# A minibinder against a Roadblock/LAMTOR2 domain

The target was a Roadblock/LAMTOR2 domain-containing protein, a compact fold in which helices flank a β-sheet.

Target sequence: MSVDGFAFTSELPGSTEERRVSATAAAMLALGEQTANEFEHGGLERVFVEGADGYTIVTSAGPEAVLAAIAGKDAKLGLIFLQMGRTAESVKEAMA

The binder had 70 residues and began as: MRVEVYVGSKSIVFLFFEDDGSNLIIYIILFGKKSEKFLEKLKEYFEKASSKGDDNALEEFLEIFKKILN

This is the structural model for those sequences.
Amino acid sequence: MSVDGFAFTSELPGSTEERRVSATAAAMLALGEQTANEFEHGGLERVFVEGADGYTIVTSAGPEAVLAAIAGKDAKLGLIFLQMGRTAESVKEAMA
Amino acid sequence: MRVEVYVGSKSIVFLFFEDDGSNLIIYIILFGKKSEKFLEKLKEYFEKASSKGDDNALEEFLEIFKKILN
Repeated sequence: MSVDGFAFTSELPGSTEERRVSATAAAMLALGEQTANEFEHGGLERVFVEGADGYTIVTSAGPEAVLAAIAGKDAKLGLIFLQMGRTAESVKEAMA
Repeated sequence: MRVEVYVGSKSIVFLFFEDDGSNLIIYIILFGKKSEKFLEKLKEYFEKASSKGDDNALEEFLEIFKKILN
């Protein structure tokens, strides 16, 4: 979507993008949970993918929600991890 | 900083655009039957509220999120 300023929209020009991210995040969590179980790491906390030019972080927020963050390589990872943890807890509590 | 909020059928998406061209995109993806009605309520809430997002947009969302569900 073109952004010439602050936009608040009910139309999602990337509905394909939304579905793509959703499917990708679900797959990452499923494999992460399987991996954590297989190697006895306990409950999965997050999946973190680092590329040359960016990061993707995925975590569950209870049984009915998932968070995914997509950031460039200059992102403040510590802040992202903190905000995602707080957001995941808040979403989990609100939906419980 | 500029903030754009999209409300989709299964998610709410925050896009944070910094003046230096960097960005961060956060997806909150919801499952289950109540997610659709919840997202519609959020859409109505944000459309009626005149608040402008900045560094606190995600925190404002969380407070509204709690109020709608409680």

The site combined exposed strand backbone with neighboring helices. The binder's third strand paired with the target's V66, A68 and I70, and its first strand with target A7 and T9. A binder turn met target E18, while the binder's second helix lay against target T87, S90, V91, A94 and M95.

All structures and binding outcomes here were computed, and none was tested by experiment. Substitutions were made in the binder, and each mutant was compared with the incumbent, the best design up to that point.

## F17Y, I29N, S50K and L69F

This mutant looked like a wash in predicted binding and was not kept. On the third strand, N29 preserved isoleucine's contact with target S22 and its backbone bond to target V66. Y17 stayed outside the interface. In a shifted pose, K50 reached target F8, but F69 gave up leucine's hold on target A94 and M95. Gains and losses may have cancelled.

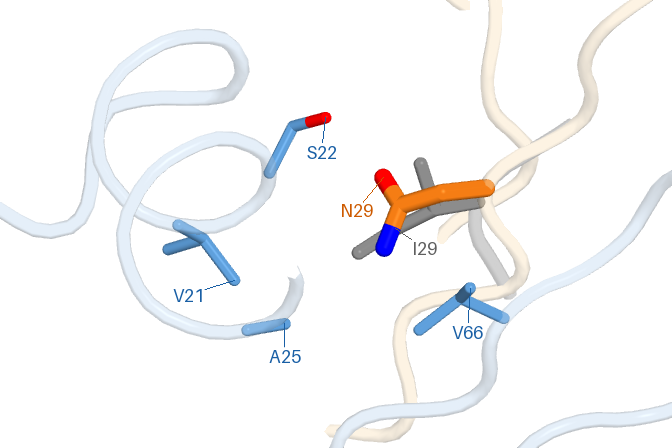
Close-up of I29N near target V21, S22, A25 and V66, with the old side chain gray, the new one orange and target residues blue. Each close-up shows one of several predicted models, with close polar atoms joined by dashes; the text counts only contacts that most of the models share.

## Y27F and E47D

What this variant did to predicted binding was reduce it. The complex could not be placed reliably. Y27, on the third strand, had rested against target V21 and I70, and E47, in the first helix, against target F8. One substitution removed a hydroxyl and the other shortened an acid, but their effects could not be separated.

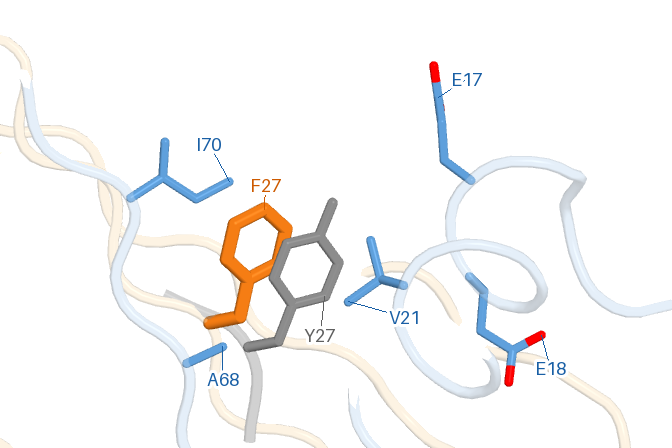
Close-up of Y27F near target E17, E18, V21, A68 and I70.

## F31K

The prediction for F31K was affinity-enhancing, and it became the incumbent. At the end of the third strand, lysine kept phenylalanine's backbone bond to target E64 and its contacts with target E64, A65 and V66. A positive charge plausibly suited the acidic neighbor, although no salt bridge appeared. The pose also shifted, letting binder S9 hydrogen-bond to target E18.

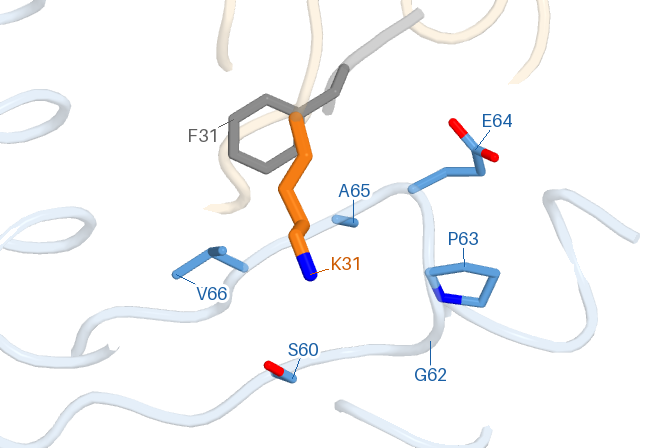
Close-up of F31K near target S60, G62, P63, E64, A65 and V66.

## E63L

The E63L mutant appeared to bind about as well in the prediction and was set aside. Neither side chain at this second-helix position engaged the target, so the added hydrophobic surface presumably had nothing there to cover.

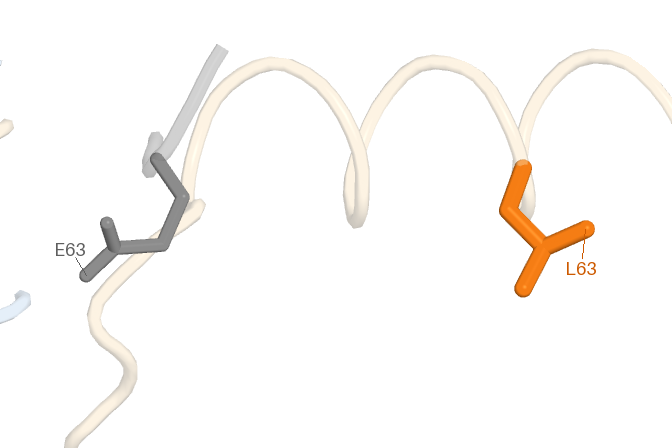
Close-up of E63L, with the old binder laid onto the new pose and no target residue near enough to draw.

## E4D, L24Y, F38V and E47D

This variant greatly improved predicted binding, and all four substitutions were carried forward. L24, on the third strand, had touched target A71. Tyrosine also reached target I80 and hydrogen-bonded to target Q83, a natural role for a ring with a polar tip. The smaller D4, V38 and D47 withdrew from the target, giving up the old contacts of F38 with target E64 and M95 and of E47 with target F8. Y24 offered an appealing explanation, but the pose moved and no substitution was tested alone.

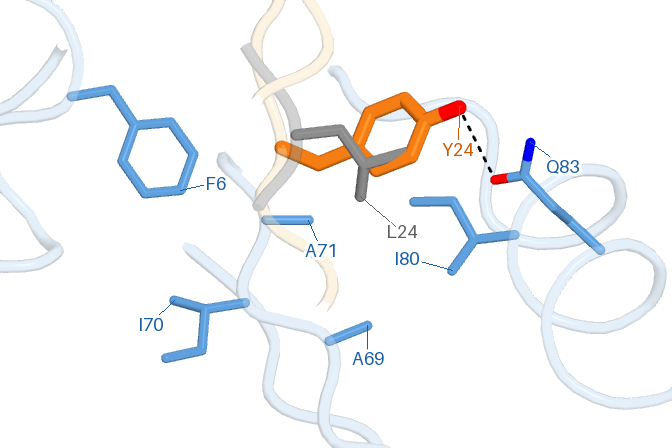
Close-up of L24Y near target F6, A69, I70, A71, I80 and Q83.

## K10P, Y24Q, A49M and L62K

The prediction for this set was strongly affinity-reducing, with no dependable binding geometry. Proline removed the backbone NH at position 10, where the turn had bonded to target E18. Q24 lacked the ring that had covered target A71 and I80, and K62 put a charge where leucine had met target T87 and S90. Any of these could have hurt; A49 had made no lasting target contact.

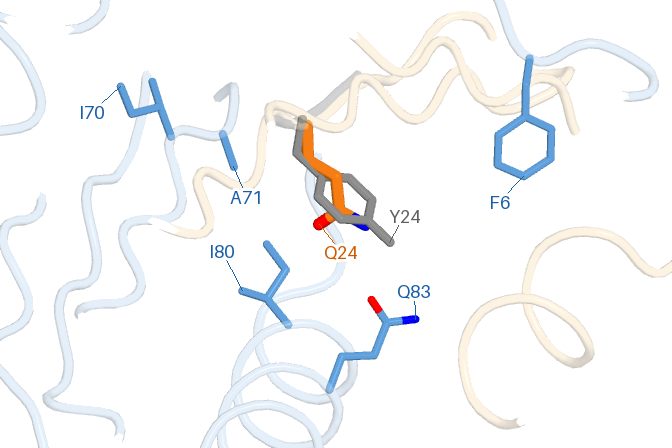
Close-up of Y24Q near target F6, I70, A71, I80 and Q83.

## L30P

The L30P mutant looked like a step backward in modelled binding. Leucine had lain against target M95, whereas proline only grazed target E64 and A65. Proline also fits poorly in a β-strand, which may explain the wider losses: binder Y24's hydrogen bond to target Q83 and binder K34's salt bridge with target E64.

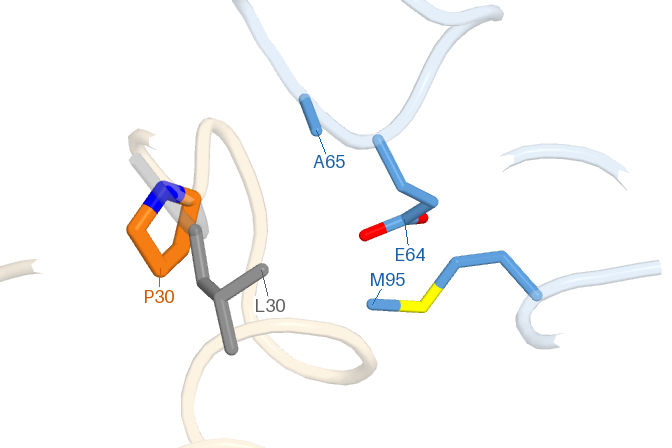
Close-up of L30P near target E64, A65 and M95.

## F14L

F14L lowered predicted binding. F14, on the second strand, had made no persistent target contact, and leucine merely brushed target T87. Yet binder Y24 lost its bond to target Q83, and binder L58 left target T87. The ring may have supported the binder's own fold and so positioned other side chains.

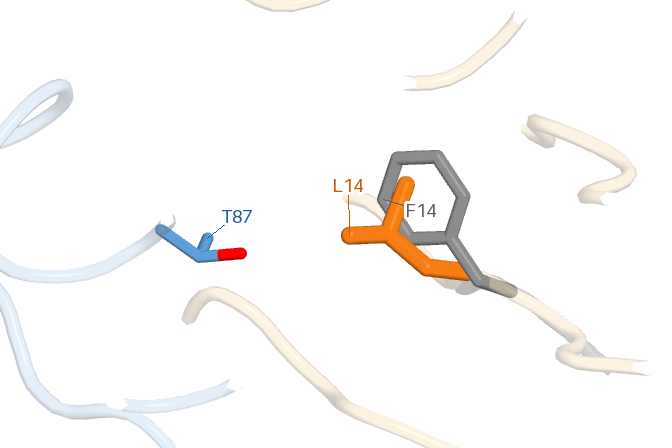
Close-up of F14L near target T87.

## S11G, I25L, L30F and L69K

This combination was predicted to be sharply affinity-reducing. Glycine lost the hydrogen bonds from S11 to target E18, while K69 largely abandoned the nonpolar patch at target A94 and M95. L25 kept its backbone bond to target I70 and added contact with that residue, and F30 touched target A65 as well as M95. The pose shifted and binder Y24 lost its bond to target Q83; the losses apparently outweighed the additions.

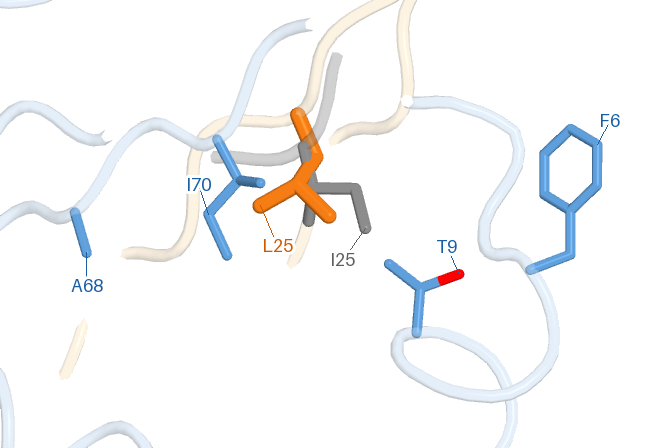
Close-up of I25L near target F6, T9, A68 and I70.

## V13Y, Y24F, I28V and K31Q

The mutant looked like a large step backward in predicted binding. F24 still covered target A71 and I80 and reached target L79, but had no hydroxyl to bond with target Q83. Y13 moved from target P13 to E18. V28 and Q31 retained their partners, though with less bulk and no charge, respectively. The missing hydroxyl was one suspect among several in a shifted pose.

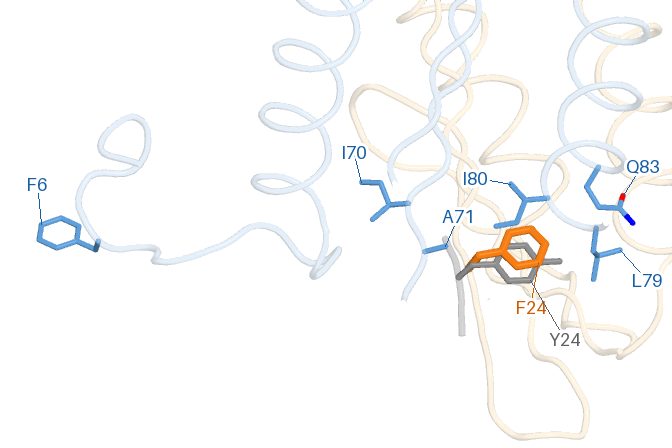
Close-up of Y24F near target F6, I70, A71, L79, I80 and Q83.

## S9P and I29L

What this pair did to computed binding was weaken it. P9 still touched target E18 but lost serine's hydrogen bonds to it, while L29 retained isoleucine's contacts with target V21, S22 and V66. The turn therefore seemed the likelier cause, since proline has neither a hydroxyl nor an NH to offer a carboxylate.

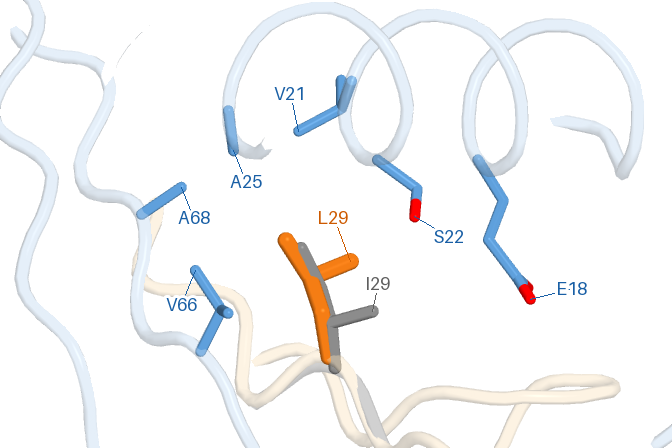
Close-up of I29L near target E18, V21, S22, A25, V66 and A68.

## I25L and F65L

The pair was predicted to be affinity-enhancing and became the new incumbent. L25 maintained the backbone bond to target I70. In the second helix, L65 kept target V91 and A94 but released target M95. As the pose adjusted, binder Y27 gained target P13 and I70, and binder F61 reached target V91. The reshaped side chains may have let their neighbors seat more closely, though neither earned the credit alone.

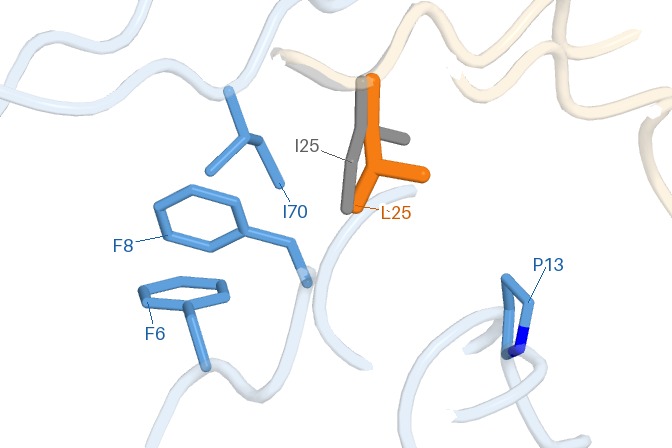
Close-up of I25L near target F6, F8, P13 and I70.

## G8L and I29L

This mutant came out roughly level in predicted binding and was not adopted. G8 had only skimmed target E18, whereas leucine lay against target P13, G14 and E18. L29 again preserved isoleucine's contacts. However, binder S9 lost its backbone bond to target E18, and binder Y27 left target P13 and I70, perhaps offsetting the gain.

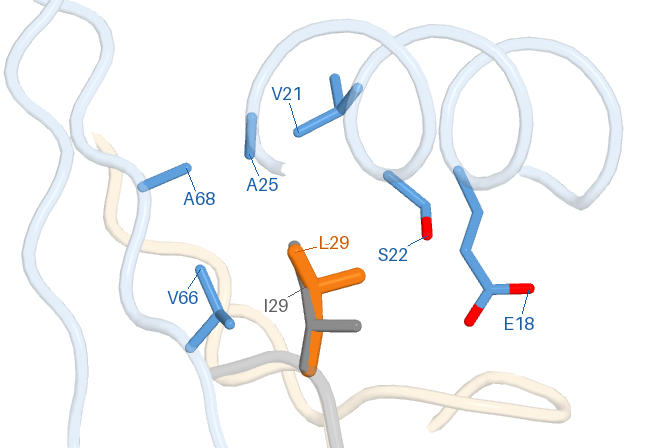
Close-up of I29L near target E18, V21, S22, A25, V66 and A68.

## Y24T, L25H, I29Q and L58H

This variant cut predicted binding severely, leaving no trustworthy model of the complex. Positions 24, 25 and 29 had lined the strand pairing, and L58 had touched target Q83 from the second helix. Making them all polar probably stripped away too much hydrophobic surface, and threonine was likely too short to replace tyrosine's bond to target Q83.

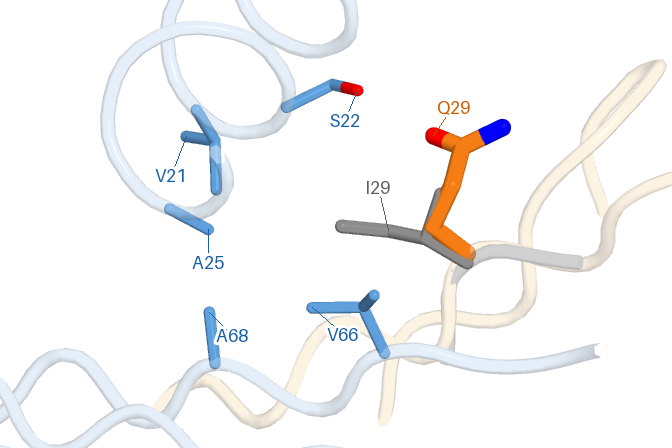
Close-up of I29Q near target V21, S22, A25, V66 and A68.

## S22T and S35F

The prediction here was affinity-reducing. Neither serine had engaged the target. T22 now touched target D74, and F35, in the first helix, met target E64 and M95. In exchange, binder Y24 and L58 lost target Q83, and binder F61 lost target V91, suggesting that the new contacts displaced more useful ones.

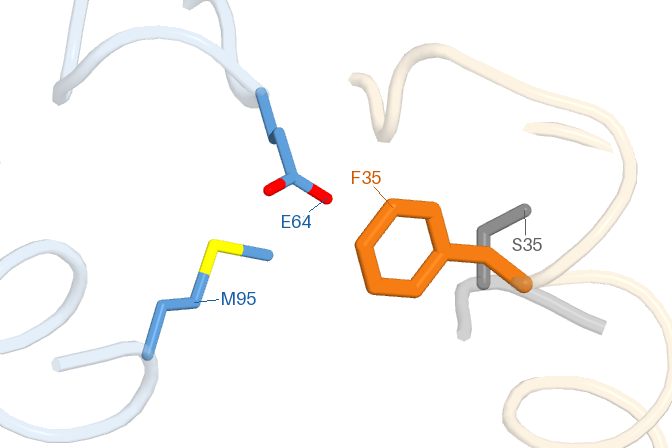
Close-up of S35F near target E64 and M95.

## L25E

The L25E mutant looked far weaker in predicted binding. Its backbone bond to target I70 survived, and binder F61 lost target V91, a change that hardly explained so large a drop. The likely cost was placing a carboxylate among the nonpolar target residues F8, L12, P13 and I70, where it would shed water without finding a partner.

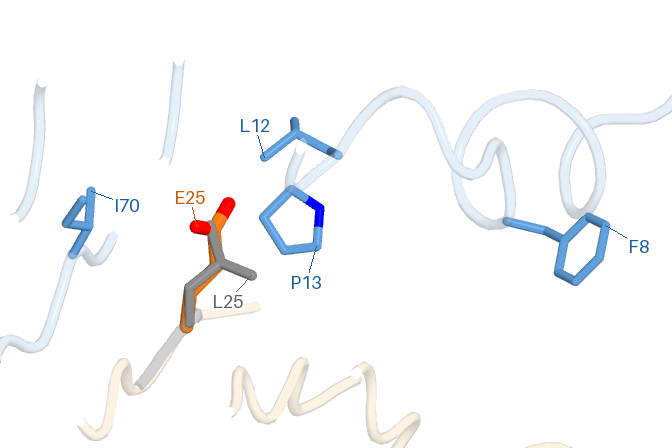
Close-up of L25E near target F8, L12, P13 and I70.

## G8R, L15F, I29N and L62N

This variant greatly reduced predicted binding. R8 hydrogen-bonded to the backbone of target P13, F15 reached target F8, and N29 added a hydrogen bond to target S22. N62 still touched target S90, while binder V13 lost target P13. These mostly richer contacts did not explain the outcome. I29N had appeared in a neutral mutant, so strain in the turn or damage to the binder's core at 15 or 62 seemed plausible.

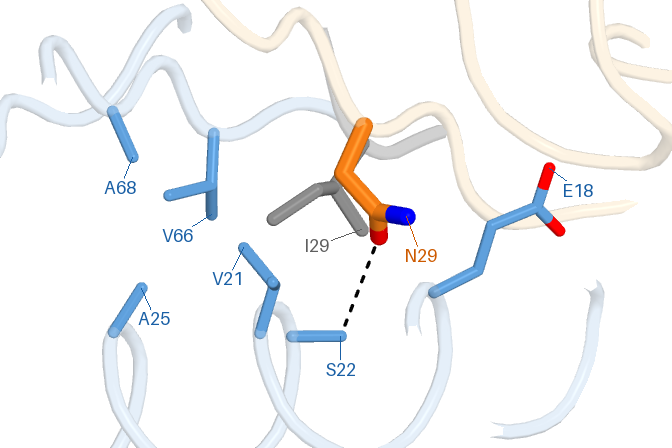
Close-up of I29N near target E18, V21, S22, A25, V66 and A68.

## S35F

Alone, S35F was predicted to be strongly affinity-reducing. Phenylalanine again met target E64 and M95 where serine had made no contact, and again binder Y24 and L58 lost target Q83 and binder F61 lost target V91. The ring may have acted as a wedge. Why the penalty was milder alongside S22T remained unclear.

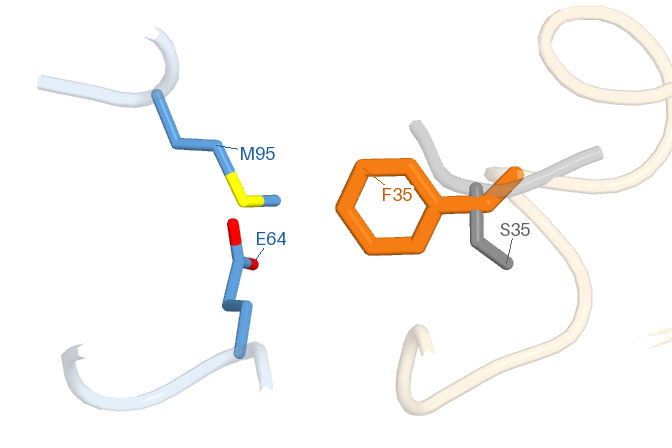
Close-up of S35F near target E64 and M95.

## The resulting design

The best design carried E4D, L24Y, I25L, F31K, F38V, E47D and F65L. It had a confidently modelled interface and was predicted to bind far better than the starting design.

Final sequence: MRVDVYVGSKSIVFLFFEDDGSNYLIYIILKGKKSEKVLEKLKEYFDKASSKGDDNALEEFLEILKKILN

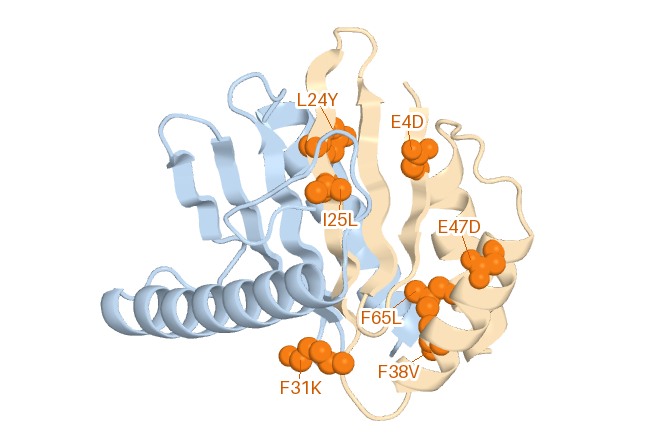
The whole final complex, with the target pale blue, the binder pale orange and side chains that differ from the start shown as orange spheres.

## What the target wants

The predictions favored an intact binder strand whose backbone at 25, 27, 29 and 31 paired with target I70, A68, V66 and E64. Its preferred side chains were leucine or isoleucine at 25, leucine at 30 against target M95, and lysine over phenylalanine at 31. Tyrosine was retained at 27, while 29 tolerated some variation. Binder Y24 combined a ring over target A71 and I80 with a hydroxyl for target Q83, and every mutant that lost that bond fared worse.

On either side, the models favored hydrogen-bond donors at binder positions 9 to 11 for target E18, and nonpolar residues at 58, 61, 62, 65 and 69 along the target helix from Q83 to M95. Much of this evidence came from combined substitutions.

The clearest things to avoid, each tested alone, were an acid at binder position 25, proline at 30, a bulky ring at 35 and leucine in place of F14. Added contacts did not by themselves improve predicted binding, particularly when established ones were displaced.